Reading a nanobody's grip on a VapC toxin, one change at a time

The target is a VapC-family toxin from Pseudomonadota, the toxin half of a type II toxin-antitoxin system. VapC toxins are typically ribonucleases held in check by a partner antitoxin. The binder is a nanobody of 121 residues. Every structure and every verdict on binding below comes from computation, not from an experiment, so whether any of these designs really binds is unknown.

Target: MIVLDTHALLWWVNGDSQLSQSALETIEHELLADDGEILISAISAWEIALLVEKERLTLSMAIDDWLDTVEEIEGVRIVAVDAATAVESTRLPESSTKTRQIG

Starting nanobody: QVQLQESGGGLVQPGGSLRLSCAASGRISSDSAASWFRQAPGKEREFVAVAGRFFSRPFYADSVQGRFTVSRDDAKNTVYLQMNSLKPEDTAVYYCAIAPGFKRPSNPDYWGQGTQVTVSA

Residues are numbered sequentially along each chain as shown. The site on the target combines two characters. One is greasy: W12 and V13, then M61, W66, V70 and I73, with L24, L31 and L32 further along. The other is acidic: E25, E28, D34, D35, E72 and E74. The starting nanobody meets it mainly with CDR2 and CDR3. Its F54 and F55 lie against I73 and V13, its F102 sits on T69, E72 and I73, and its R53 pairs with the target's E28. The side chain of its R104 hydrogen-bonds to the target's backbone at A33, D34 and G36.

Step 1 is G52->R/R104->K/N107->R, in CDR2 and CDR3. The variant's predicted affinity for the target increases by a large margin, and all three changes are carried forward. G52 and N107 had no steady contact with the target; now R52 forms a salt bridge with E28 and R107 one with E74. K104 keeps R104's hydrogen bonds to the target's backbone. R53 gives up its own salt bridge with E28. A likely reason for the gain is added positive charge facing an acidic surface, though the three changes are not separated.

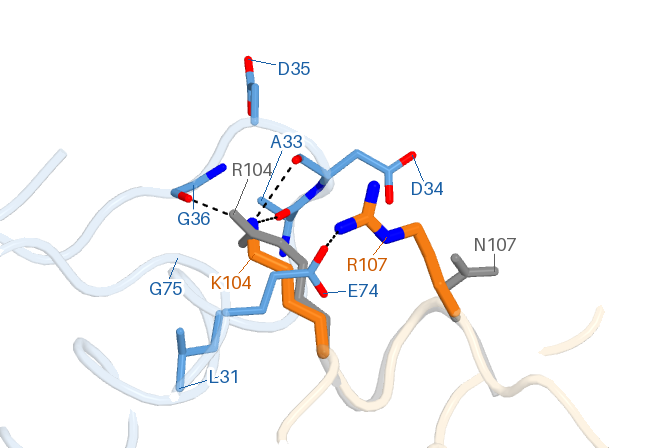
R104->K and N107->R near the target's A33, D34, G36 and E74, with the old side chains in gray, the new ones in orange and the target's residues in blue. The close-ups each come from a single predicted structure, whose polar contacts are dashed; the text follows the consensus of the predictions, so the two can differ.

Step 2 is S56->A/P100->N. Together they are predicted to render the binder more potent at binding the target, a plain gain, and both join the working design. S56, in CDR2, hydrogen-bonded to W12 and E28 and lay against W12. A56 loses the side-chain hydrogen bonds but keeps the backbone pairing with W12 and V13 and the contact with the W12 ring. Position 100, in CDR3, has no steady contact before or after. Perhaps a small nonpolar side chain simply suits the spot beside W12, but the contacts alone do not explain the gain.

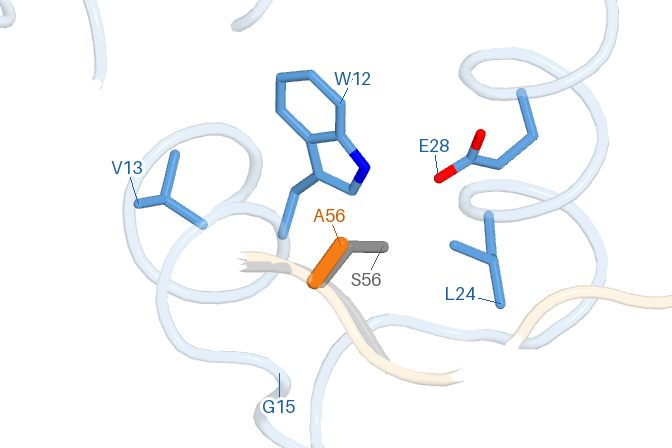
S56->A in CDR2, with the target's W12, V13 and E28.

Step 3 is F55->K/F102->Y. The complex between the target and this variant is predicted to be far less tight than that of the working design, which stays as it was. F55 lay against the target's W12, V13 and I73, while F102 covered T69 and E72 and paired backbone to backbone with E74. The model cannot place the variant reliably, so its new contacts are unknown. One plausible cause is a charged lysine replacing an aromatic ring in a greasy pocket, but the tyrosine may contribute too.

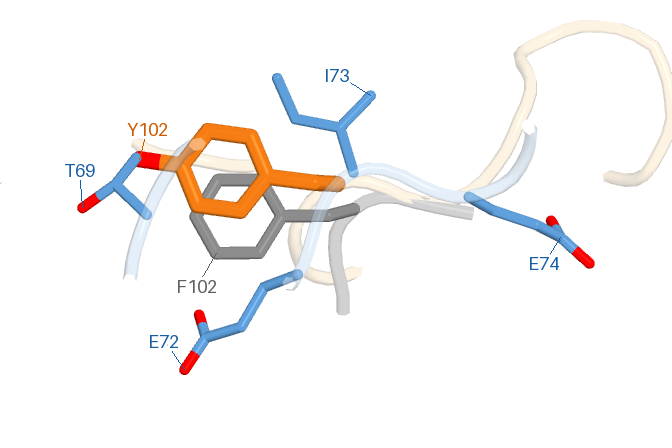
F102->Y in CDR3, with the target's T69, E72, I73 and E74.

Step 4 is D31->N/A33->D/A99->S. Following these changes, the target is predicted to be bound about as well as by the working design, which is kept unchanged. None of the three positions had a steady contact, and afterwards only N31 comes near the target, grazing E72. Elsewhere, F54 gains contact with V13, W66 and V70, while R57 loses its hydrogen bonds to the target's backbone at D16 and L19. These shifts may offset one another.

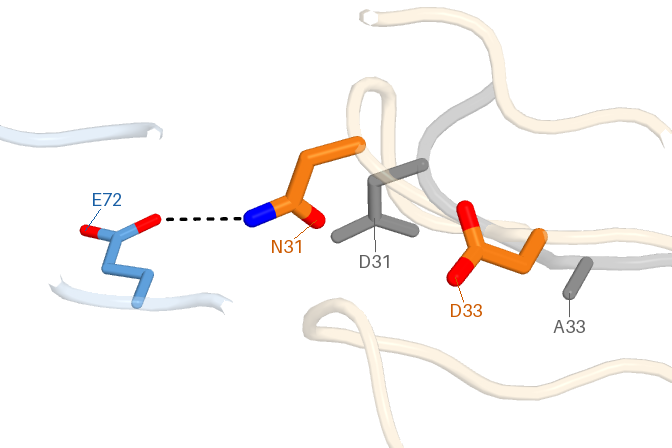
D31->N and A33->D in CDR1, with the target's E72.

Step 5 is F102->N/R107->Y. The variant's predicted affinity for the target decreases sharply, and neither change is kept. F102 rested on T69 and E72; R107 formed a salt bridge with E74 and hydrogen-bonded to the backbone of D34. No reliable placement emerges for the variant. The pair removes both an aromatic ring and a positive charge, and either loss could plausibly hurt here.

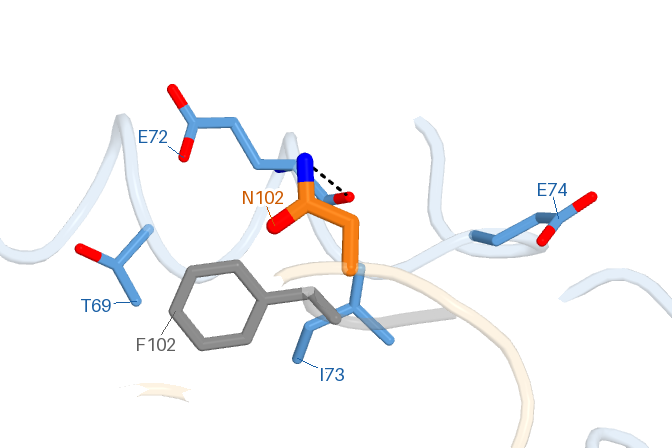
F102->N in CDR3, with the target's T69, E72, I73 and E74.

Step 6 is F55->Q/S106->T. These changes are predicted to render the binder much less potent at binding the target, and the working design stands. Q55 still touches V13 but no longer reaches W12 or I73. T106 stays against L32 yet loses the hydrogen bond that S106 made to that residue's backbone. Polar glutamine is probably a poor substitute for phenylalanine between greasy neighbors, though the threonine's share is unknown.

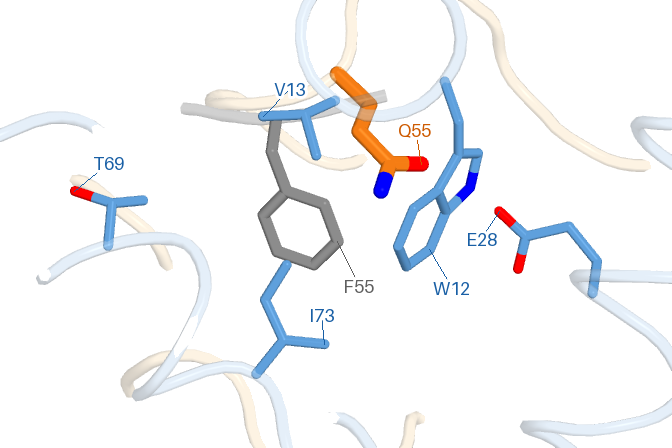
F55->Q in CDR2, with the target's W12, V13 and I73.

Step 7 is D31->N/S32->A/A33->D, all in CDR1. The complex between the target and this variant is predicted to be less tight than that of the working design, a plain loss, and the changes are dropped. None of these residues has a steady contact before or after. Nearby, A56 loses W12 and S106 loses its contact with L32, while F54 gains V13 and P105 gains L32. This mixed picture does not clearly explain the result.

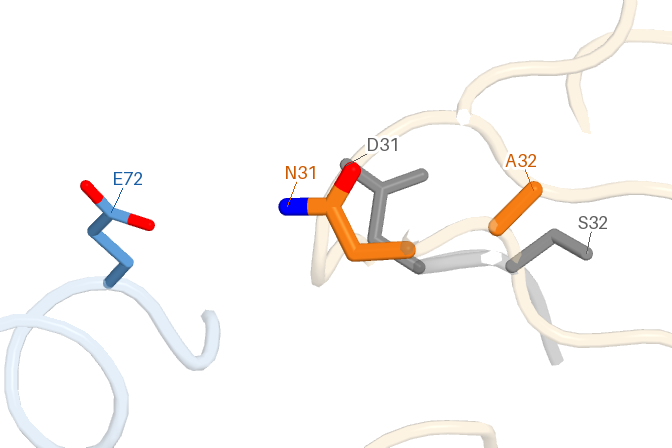
D31->N and S32->A in CDR1, with the target's E72.

Step 8 is F102->L/S106->Y. Following these changes, the target is predicted to be bound far worse than by the working design, which remains in place. L102 still covers T69 and E72, adds I73 and keeps the backbone pairing with E74. Y106 stays against L32 but lacks the hydrogen bond S106 made to its backbone, and F47 loses L32 as well. Leucine is greasy but not aromatic, which may matter, yet the contacts account for only part of so large a drop.

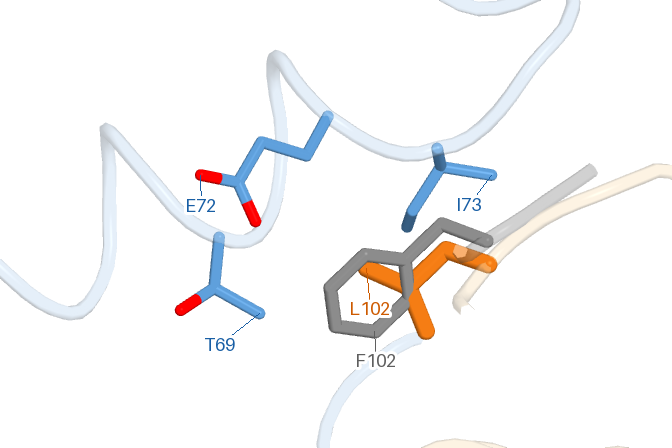
F102->L in CDR3, with the target's T69, E72 and I73.

Step 9 is F55->Y/K104->H. The variant's predicted affinity for the target decreases greatly, so neither change is adopted. Y55 keeps all of F55's contacts, with W12, V13 and I73. H104 gives up the hydrogen bonds K104 made to the backbone of A33 and G36 and makes others to L31 and L32, while S106 loses its contacts with L32. Histidine is shorter than lysine and less reliably charged, which may suit this acidic corner less well, but tyrosine's added hydroxyl is not ruled out.

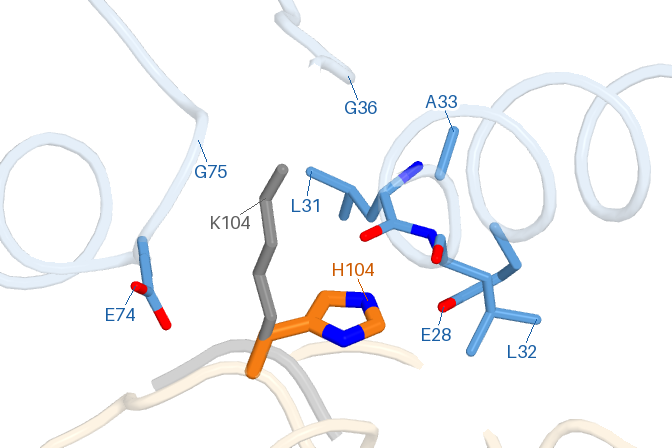
K104->H in CDR3, with the target's L31, L32, A33, G36 and E74.

Step 10 is F55->R/S106->T. The two are predicted to render the binder far less potent at binding the target, and the working design is unchanged. R55 retains only a backbone pairing with G15, leaving W12, V13 and I73 without their aromatic partner. T106 again touches L32 without the hydrogen bond. A charged side chain likely fits poorly among greasy residues, even on a target with acids nearby.

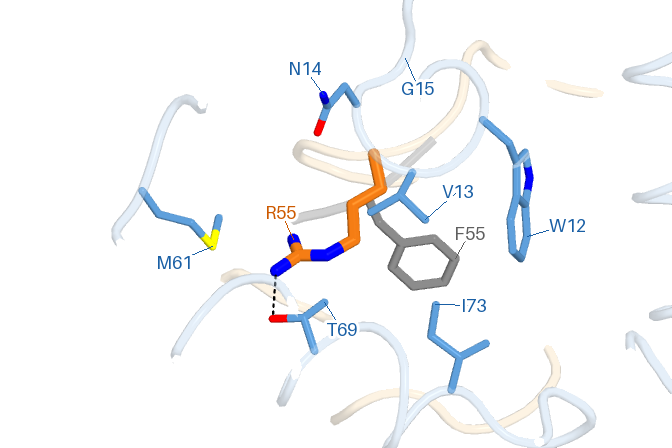
F55->R in CDR2, with the target's W12, V13, G15 and I73.

Step 11 is F102->G/S106->D. The complex between the target and this variant is predicted to be much less tight than that of the working design, so both changes are left out. G102 keeps the backbone pairing with E74 but has no side chain to cover T69 and E72. D106 loses S106's contacts with L32 and sits close to D34, another negative charge. The missing ring and the like charges are both reasonable suspects.

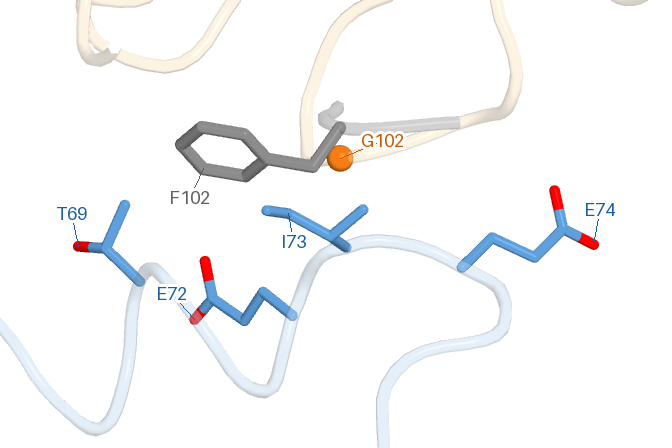
F102->G in CDR3, with the target's T69, E72, I73 and E74.

Step 12 is D31->N/S32->A/A99->S. Following these changes, the target is predicted to be bound worse than by the working design, by a plain margin, and none is carried forward. No changed residue has a steady contact with the target before or after, and no contact shifts elsewhere. The contacts offer no explanation.

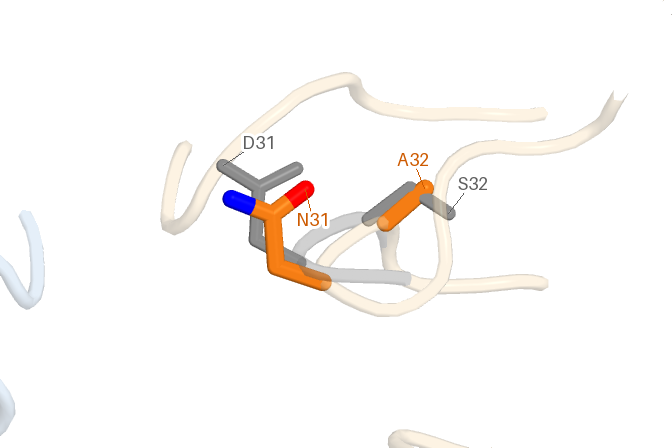
D31->N and S32->A in CDR1, with no target residue close enough to be drawn.

Step 13 is R52->G/F55->G/R107->S. The variant's predicted affinity for the target decreases by a large margin, and the working design is retained. R52 formed a salt bridge with E28, R107 formed one with E74, and F55 filled the space by W12, V13 and I73. The variant cannot be placed with confidence. Two positive charges and an aromatic ring disappear at once, a plausible cause that cannot be divided among them.

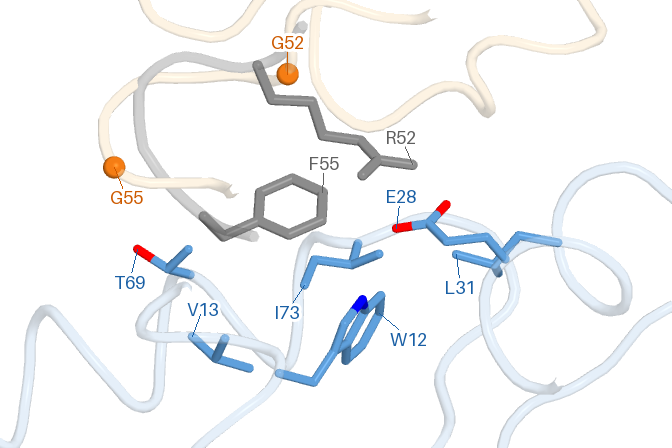
F55->G and R52->G, laid onto the earlier design's pose, with the target's W12, V13, E28 and I73.

Step 14 is S32->A/A33->D/R57->S. Together they are predicted to render the binder more potent at binding the target, a plain gain, and all three enter the working design. A32 and D33 make no steady contact. R57 hydrogen-bonded to the target's backbone at D16 and L19 and lay against L24; S57 merely grazes G15. Meanwhile F54 gains V13, W66 and V70, while A56 loses W12 and S106 loses its packing on L32. The fuller greasy contact of F54 may outweigh what R57 gave up, but no single change can be credited.

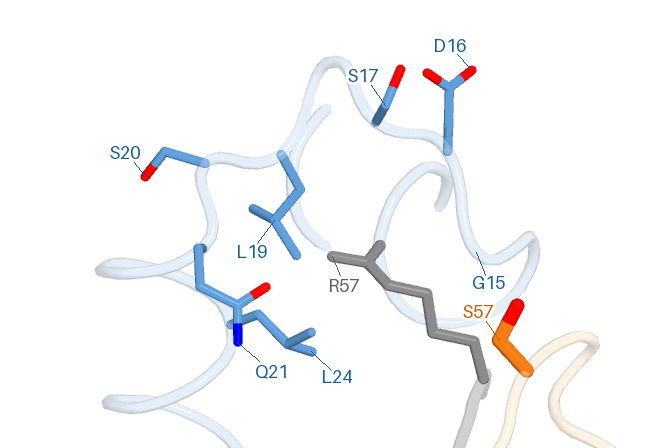
R57->S in CDR2, with the target's G15, D16, L19 and L24.

Step 15 is F55->M/A56->V/F102->N. The complex between the target and this variant is predicted to be far less tight than that of the working design, which is kept. F55 and F102 held their usual greasy contacts, and A56 paired with V13's backbone and touched N14. The variant has no reliable placement. Losing two aromatic rings together is a likely cause, with the effect of the bulkier valine unresolved.

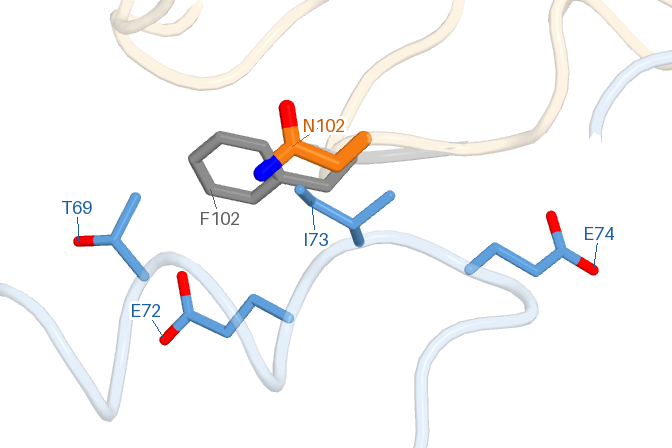
F102->N in CDR3, with the target's T69, E72, I73 and E74.

Step 16 is F54->P/K104->R. Following these changes, the target is predicted to be bound far worse than by the working design, so neither is adopted. F54 touched V13, M61, W66, T69, V70 and I73; P54 has no steady contact at all. R104 keeps every hydrogen bond K104 made and adds contact with D34. The loss of the greasy contacts at 54 therefore looks the likelier cause, though the pair was not split.

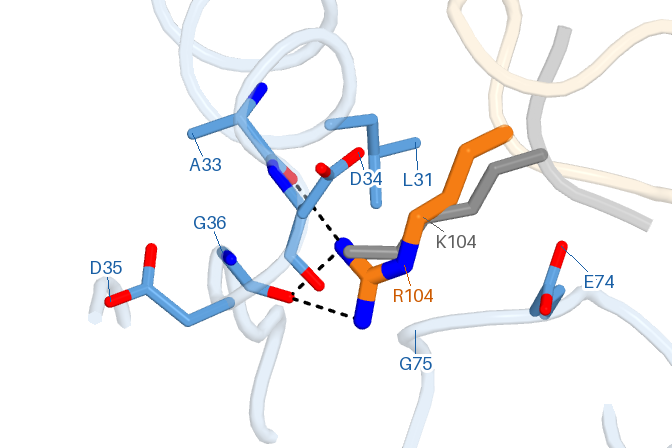
K104->R in CDR3, with the target's A33, D34, G36 and E74.

The best design is therefore the one reached at step 14, predicted to bind far better than the start. It carries S32->A, A33->D, G52->R, S56->A, R57->S, P100->N, R104->K and N107->R.

Final design: QVQLQESGGGLVQPGGSLRLSCAASGRISSDADASWFRQAPGKEREFVAVARRFFASPFYADSVQGRFTVSRDDAKNTVYLQMNSLKPEDTAVYYCAIANGFKKPSRPDYWGQGTQVTVSA

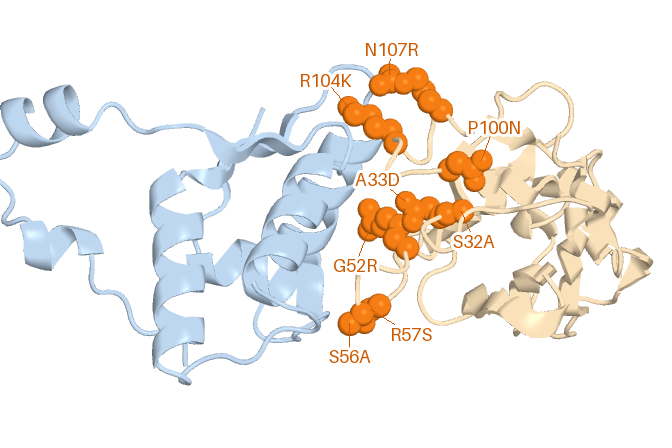
The whole final complex, with the target in pale blue, the binder in pale orange and the side chains that differ from the start as orange spheres.

What does this target want from a binder? The predictions favor aromatic side chains at binder positions 54, 55 and 102, where they cover the greasy surface from W12 and V13 to T69 and I73. Every replacement tried at 55 (K, Q, Y, R, G, M) and at 102 (Y, N, L, G) came in a variant predicted to be far worse. Each had company, so the exact cost of any one is unknown, and 54 was tested only once.

Around that surface, the predictions favor positive charge facing the target's acids: arginine at 52 near E28 and at 107 near D34 and E74. At 104, lysine and arginine both hold the target's backbone at A33, D34 and G36, whereas histidine, tried alongside a change at 55, does not hold the same set. Serine at 106 is worth keeping for its hydrogen bond to L32's backbone, since threonine, tyrosine and aspartate appeared only in much weaker predicted binders, always with another change.

Small side chains at 56 and 57 belong to the best design, but their individual value is unproven. CDR1 positions 31 to 33 make little contact, and their effects depend on what accompanies them. The things to avoid are polar or charged replacements in the greasy patch, and probably new negative charge beside D34.